A nanobody against an ArsR-family regulator from Mesorhizobium

The starting design is a nanobody modelled against a largely helical surface of an ArsR-family transcriptional regulator from Mesorhizobium, with its CDR3 loop making much of the contact. Structures and binding effects here are all model predictions, and experiments might show something different.

Target sequence: MSDHAAPAAELLAVLGNERRLVILGHLTEGEISVGELAVLVGLSKSALSQHLSKLRKHQLVSTRRHRQTVYYSCSFGIGRKITQIIDLAVNLAAVSRAEKPRRPPAT

Starting nanobody: QVQLQESGGGLVQPGGSLRLSCAASGSTFGFLSMGWYRQTPGNQRELVATISPDGGAFYADSLKGRFTISRENAENTVYLQMNSLKPEDTAIYYCKYFRLSGFGGGESYWGQGTQVTVSS

The predicted pose of the binder on its target:
Amino acid sequence: MSDHAAPAAELLAVLGNERRLVILGHLTEGEISVGELAVLVGLSKSALSQHLSKLRKHQLVSTRRHRQTVYYSCSFGIGRKITQIIDLAVNLAAVSRAEKPRRPPAT
Amino acid sequence: QVQLQESGGGLVQPGGSLRLSCAASGSTFGFLSMGWYRQTPGNQRELVATISPDGGAFYADSLKGRFTISRENAENTVYLQMNSLKPEDTAIYYCKYFRLSGFGGGESYWGQGTQVTVSS
């Protein structure tokens, strides 16, 4: 089997975008229509569509249609992994900031 | 953790105005989106407006032009100015703050709601 470094690097490059992380964060909370998602993240529908296309190509998100409305959600079985990735990234970014030493808990 | 308190709801005649406030207590560090939803009995919450930390405001299509969202950074307060109110605007209005939390991915915090009633 080929090594996993190249596919992992490609996935991390897709995730290495502030807008796409925010989009995924909203989707970890549930299914959202394209129209509502555009408002939530402050993007035009065309700009949002470009980000969603990248996420869909890497199978991170799925779509459902009801009449004329398109809804997005995390792909089946992926939502928890996305949550873990977001949590690790946020926590690591916090550690990389300068912090003062803390006292041990009093109790 | 953040606690949100809405205020400014009440009874108003059609054509009137109200200004809703959402005061946040606790740390607001890292919040990426703040906004307002509304809900009538038996229905899901409907997005009204959002504002980003840099002041960019975004509105649901049906409400553009009558409502204005704004933010006061020094007071950690988000406002919804509601003009030309109609009976259809009658609802409970909820404030919501959103961030990437580090403890469960995307995380939304909700206020308890404030009632707006528009009737003659």

Residues are numbered sequentially along each chain, not by an antibody scheme. In the binder's CDR3, Phe98 rests against the target's Gly25, His26 and Glu29, and Leu100 against its Leu21 and Ile86. The loop then holds on through its backbone: Gly102 hydrogen-bonds to the target's Asn91, Phe103, Gly104 and Gly105 to its Asp87, and Gly106 to its Thr28. The binder's Ser108 bonds to the target's Glu29 through both backbone and side chain.

Nearby, the binder's framework Leu47 and CDR2 residues Thr50 and Phe58 cover a patch formed by the target's Glu36, Val39, Leu40 and Gly42. In CDR1, Phe29 leans on the target's Arg97. Each step makes one swap in the binder and compares it with the baseline, the best design so far.

The first step, Gly105 to Asn in CDR3, is predicted to be strongly unfavorable for binding. The glycine's backbone bonds to the target's Asp87, whereas the variant has no reliable placement on the target. Glycine can adopt backbone angles that are costly for most residues, and the loop may depend on that freedom. The baseline stays.

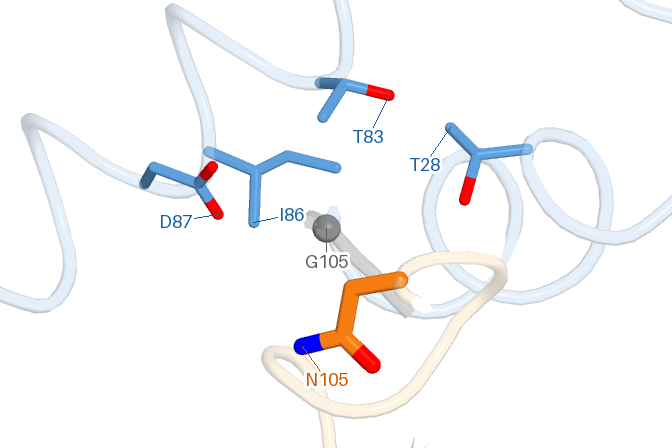
Gly105 to Asn, laid onto the baseline pose near the target's Thr28, Thr83, Ile86 and Asp87, with the old residue gray, the new one orange and target residues blue. These views use one predicted model apiece and draw its polar contacts as dashes; some don't hold up in repeat predictions, and the text doesn't count them.

Swapping Gly102 to Tyr may make the binder far less potent than the baseline. The glycine offers a backbone hydrogen bond to the target's Asn91, and with tyrosine the model cannot settle on a complex. A backbone lying this close to a helix plausibly leaves little room for a ring. Gly102 is kept.

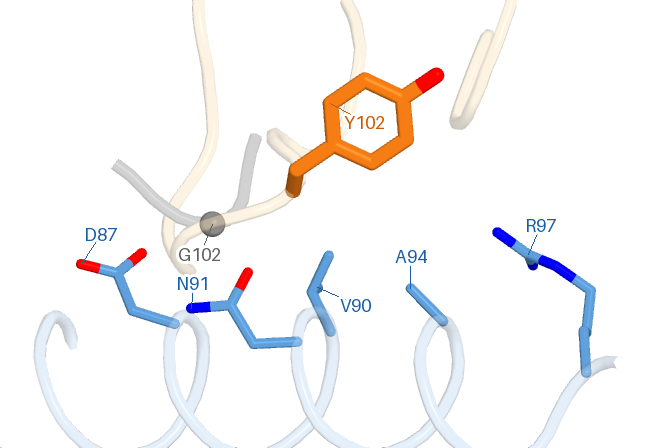
Gly102 to Tyr, laid onto the baseline pose near the target's Asp87, Val90, Asn91 and Ala94.

Applied to this binder, Gly105 to His is predicted to be detrimental to binding. The histidine lies against the target's Thr28 and Thr83, but the backbone bond from this position to Asp87 disappears. So do the binder's Phe103 bond to Asp87 and its Phe29 contact with Arg97. The new packing apparently fails to repay what is lost, and the swap is dropped.

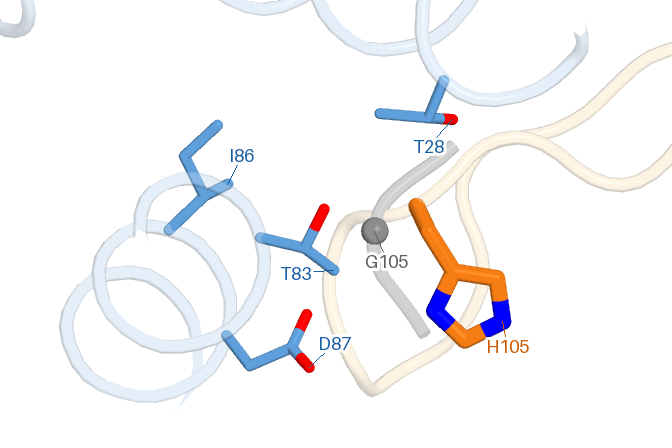
Gly105 to His, with the target's Thr28, Thr83, Ile86 and Asp87.

With Gly104 to Val in place, the target is expected to be engaged much less well than by the baseline. This glycine also bonds to the target's Asp87 through its backbone, and the variant yields no trustworthy pose. Valine branches close to the main chain and restricts its angles, which may be incompatible with this turn. The glycine remains.

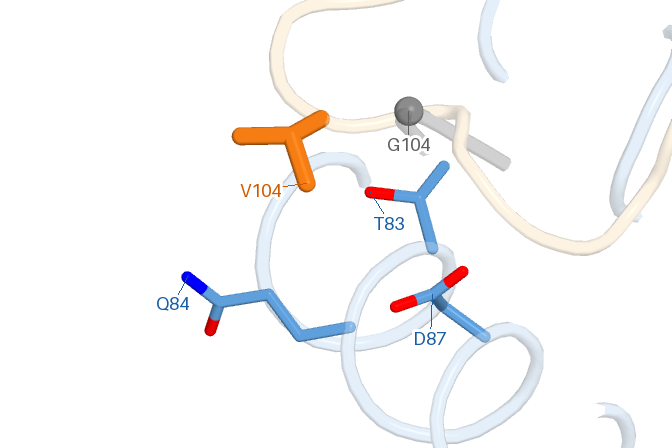
Gly104 to Val, with the target's Thr83, Gln84 and Asp87.

From what the model says, Lys96 to Asp, at the base of CDR3, likely diminishes binding sharply. The lysine only grazes the target's His26 and Leu40, yet aspartate leaves the complex uncertain. Those faint contacts do not explain the loss. Reversing the charge could be costly against a surface carrying Glu29 and Glu36, or the lysine may support the loop. Lys96 stays.

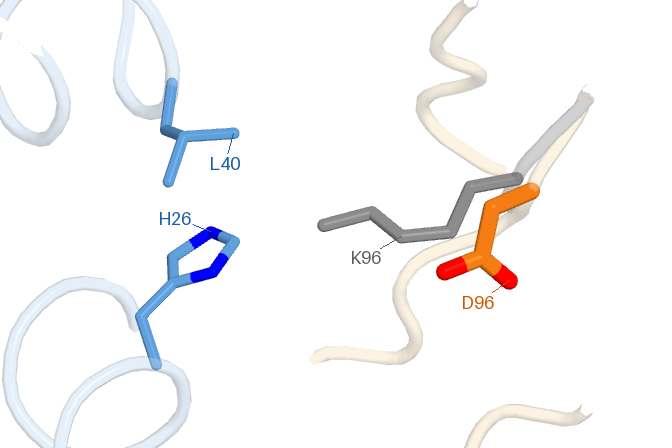
Lys96 to Asp, laid onto the baseline pose near the target's His26 and Leu40.

When Ser101 to Tyr is introduced into CDR3, predicted binding declines steeply. The serine just brushes the target's Asp87 and Val90, and the tyrosine variant finds no dependable fit. Again the old contacts say little, although a large ring could crowd the neighboring backbone bonds. Light contact need not mean spare room, and the serine is retained.

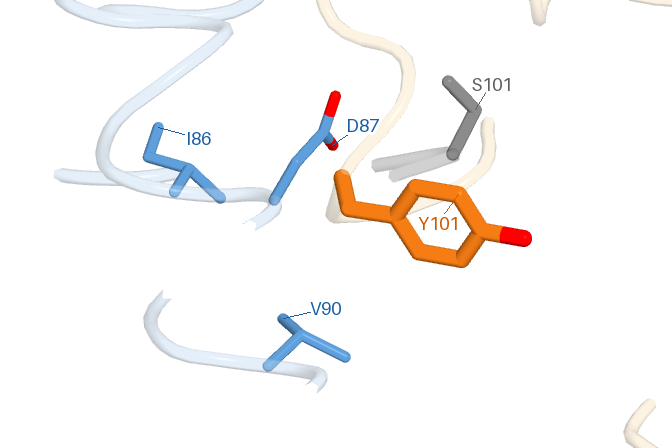
Ser101 to Tyr, with the target's Ile86, Asp87 and Val90.

Phe98 to Leu comes out as highly unfavorable in the prediction. The phenylalanine spreads over the target's Gly25, His26 and Glu29, while the leucine variant cannot be placed with confidence. A glycine in a helix leaves a shallow, exposed patch that a flat ring can cover well. Leucine, though also hydrophobic, probably has the wrong shape for it. The baseline is unchanged.

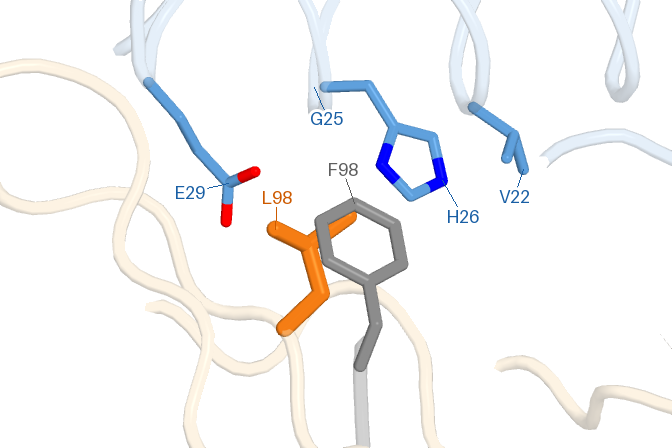
Phe98 to Leu, with the target's Val22, Gly25, His26 and Glu29.

Gly102 to Lys may leave the binder much weaker at binding than the baseline, by the model's estimate. No clear pose replaces the one in which glycine bonds to the target's Asn91. Lysine is flexible and could in principle pair with the target's nearby Asp87, but it fares like tyrosine, suggesting a problem beyond aromatic bulk. It is set aside.

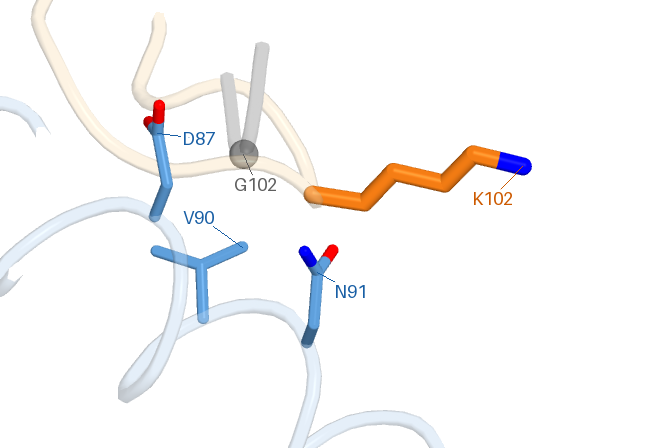
Gly102 to Lys, laid onto the baseline pose near the target's Asp87, Val90 and Asn91.

In this binder, Gly104 to Arg is predicted to be very detrimental. Arginine might seem a natural partner for the target's Asp87, but the glycine already bonds to it through the backbone, and the variant has no convincing placement. Since valine also fails here, the likely requirement is glycine's small size or flexibility. Gly104 stays.

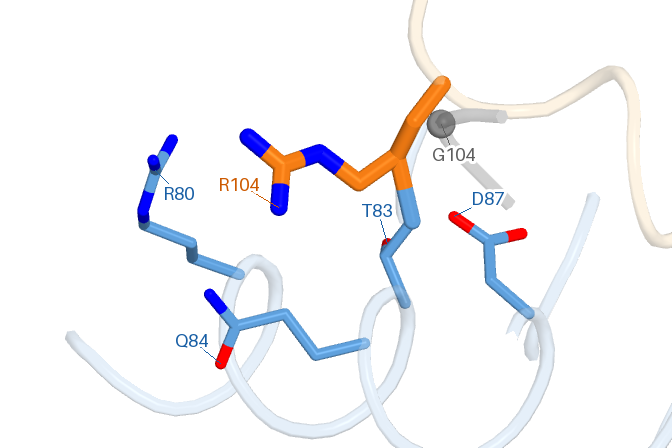
Gly104 to Arg, with the target's Arg80, Thr83, Gln84 and Asp87.

With Leu100 to Trp, the modelled binder engages the target far more poorly than the baseline does. Leucine nestles against the target's Leu21 and Ile86, and tryptophan leaves the binding arrangement unresolved. The site is hydrophobic, but a rigid double ring may be more than it can hold. The leucine is kept.

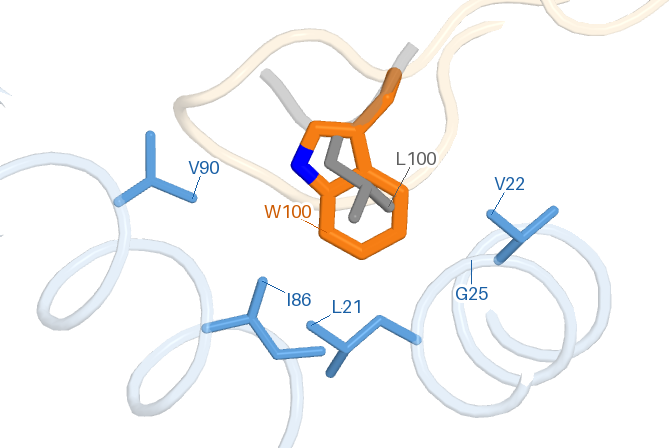
Leu100 to Trp, with the target's Leu21, Val22, Gly25, Ile86 and Val90.

The model indicates that Gly102 to Ser likely weakens binding greatly. Even this small side chain turns a complex with a backbone bond to the target's Asn91 into one that cannot be reliably positioned. Taken with tyrosine and lysine, this suggests that the position needs either no side chain or a backbone shape that favors glycine. The baseline stands.

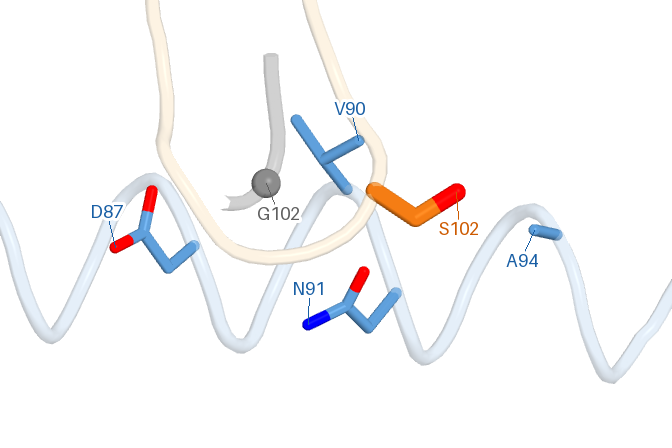
Gly102 to Ser, laid onto the baseline pose near the target's Asp87, Val90, Asn91 and Ala94.

When Thr50 to Val is made in CDR2, computed binding falls a long way. Threonine hydrogen-bonds to the backbone of the target's Val39 and rests on Leu40, whereas the valine variant gives no credible pose. The two side chains are nearly the same shape, with a methyl replacing the hydroxyl, so the missing hydrogen bond is the likeliest cause. Thr50 remains.

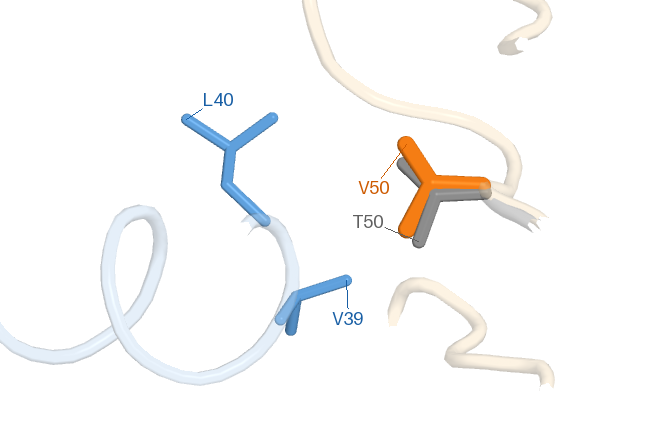
Thr50 to Val, laid onto the baseline pose near the target's Val39 and Leu40.

Gly105 to Trp is modelled as strongly unfavorable. In place of the glycine's backbone bond to the target's Asp87, there is no well-defined complex. Size alone cannot order the results here, because histidine does less harm than the smaller asparagine. All three replacements trail glycine, consistent with a backbone that works best unencumbered, so the glycine stays.

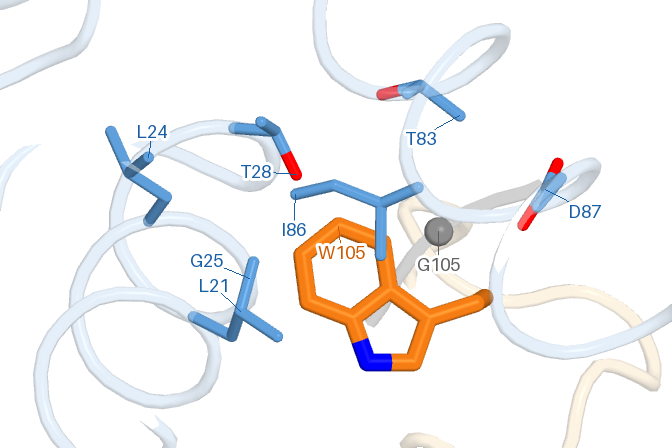
Gly105 to Trp, with the target's Leu21, Gly25, Thr28, Thr83, Ile86 and Asp87.

Leu100 to Val may render the binder far less potent than the baseline, according to the prediction. The shorter valine perhaps cannot reach the target's Leu21 and Ile86 as leucine does, and the model finds no secure fit. With tryptophan failing too, the position seems to need a particular size and shape as well as hydrophobicity. Leu100 is retained.

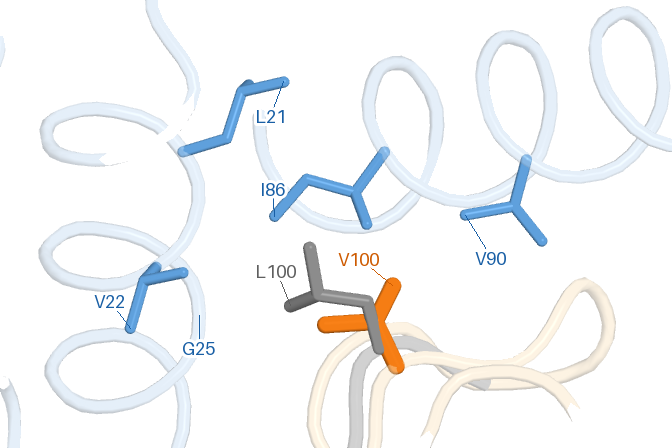
Leu100 to Val, with the target's Leu21, Val22, Gly25, Ile86 and Val90.

Applied to the baseline, Phe103 to Lys is predicted to be beneficial for binding. Both residues bond to the target's Asp87 through the backbone, and the only contact change is that the binder's Phe29 leaves the target's Arg97. The contacts therefore do not explain the gain. Lysine may suit an exposed position near an acidic residue better than phenylalanine does, though no salt bridge is seen. This variant becomes the baseline.

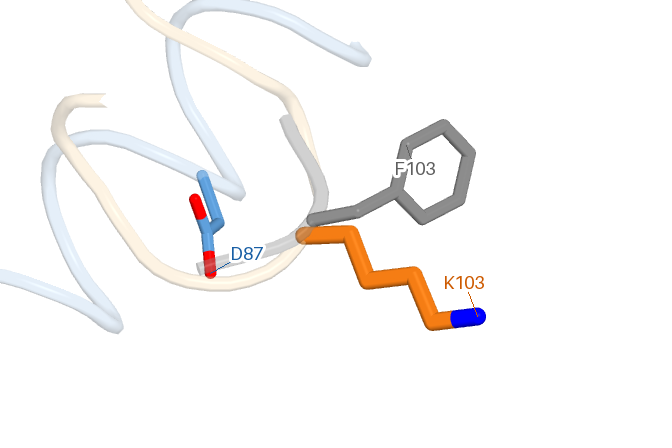
Phe103 to Lys, with the target's Asp87.

With Leu32 to Val in CDR1, the target is predicted to be engaged far better than by the baseline carrying Lys103. Leucine scarcely meets the target's Val22, while the shorter valine sits firmly against it. The binder's Phe29 gains contacts with the target's Val90 and Ala94, and its Leu100 trades Leu21 and Ile86 for Val22. Trimming the side chain seems to let CDR1 settle closer and the hydrophobic cluster repack. The new baseline carries both Lys103 and Val32.

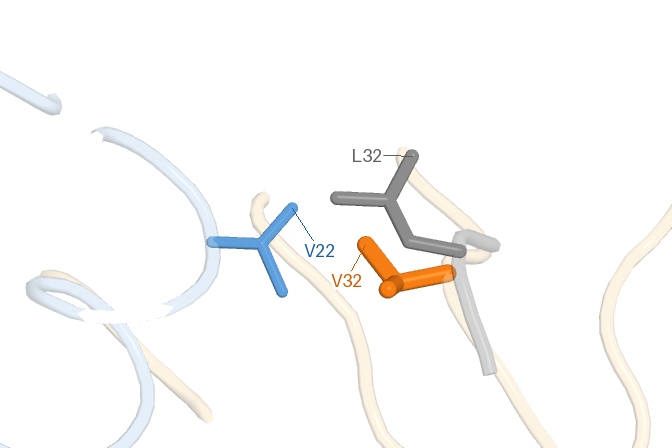
Leu32 to Val, with the target's Val22.

Going by the model, Phe29 to Val in CDR1 likely diminishes binding severely. The ring covers the target's Val90 and Ala94, whereas valine keeps no consistent contact. The binder's Val32 also loses the target's Val22, and its Leu100 regains Leu21 and Ile86. Much of the previous rearrangement is thus undone, suggesting that it depends on the reach of Phe29. The swap is not carried forward.

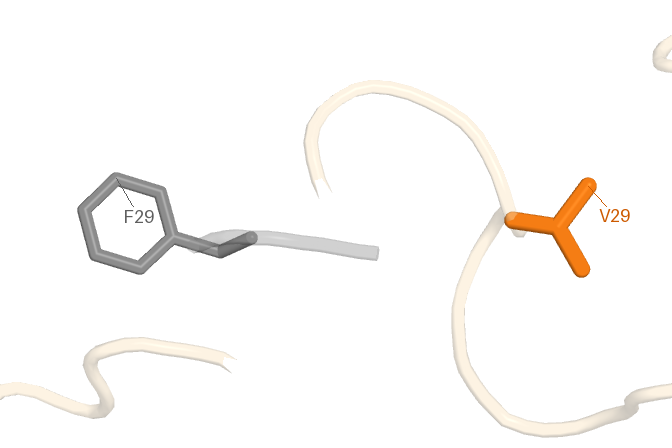
Phe29 to Val, with the baseline binder laid onto the variant's pose.

The best design overall combines Phe103 to Lys with Leu32 to Val. It is predicted to bind far better than the start, with a confidently modelled interface that also includes a hydrogen bond from the framework's Tyr37 to the target's Glu36.

Final nanobody: QVQLQESGGGLVQPGGSLRLSCAASGSTFGFVSMGWYRQTPGNQRELVATISPDGGAFYADSLKGRFTISRENAENTVYLQMNSLKPEDTAIYYCKYFRLSGKGGGESYWGQGTQVTVSS

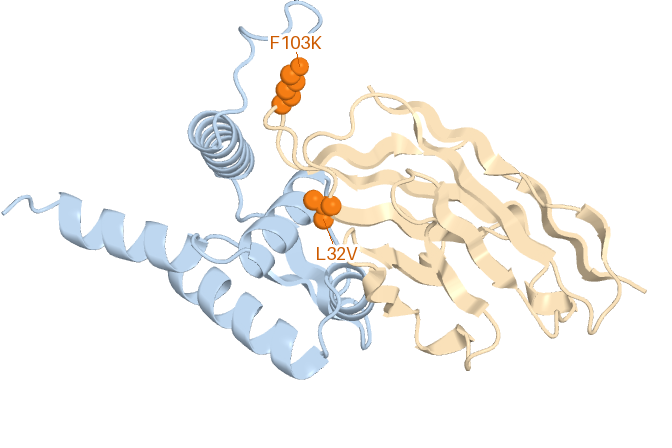
The whole final complex, with the target pale blue, the binder pale orange and the changed side chains, Val32 and Lys103, as orange spheres.

Against this target, the predictions favor a CDR3 whose backbone bonds to the target's Asn91, Asp87 and Thr28, with glycine at binder positions 102, 104 and 105. Within that stretch, position 103 does better with lysine than phenylalanine. The hydrophobic contacts favor specific shapes: the binder's Phe98 over the target's Gly25, His26 and Glu29, its Val32 and Leu100 against Val22, and its Phe29 across Val90 and Ala94. At binder position 50, they favor threonine's hydroxyl for the backbone of the target's Val39. The binder's Tyr37, Leu47, Phe58, Gly106 and Ser108 also make contacts, but are untested.

The changes to avoid, on these predictions, are adding side chains at the three tested glycines, shrinking either contacting phenylalanine at 29 or 98, making Leu100 larger or smaller, removing the hydroxyl of Thr50, placing a bulky ring at 101 and putting an acidic residue at 96.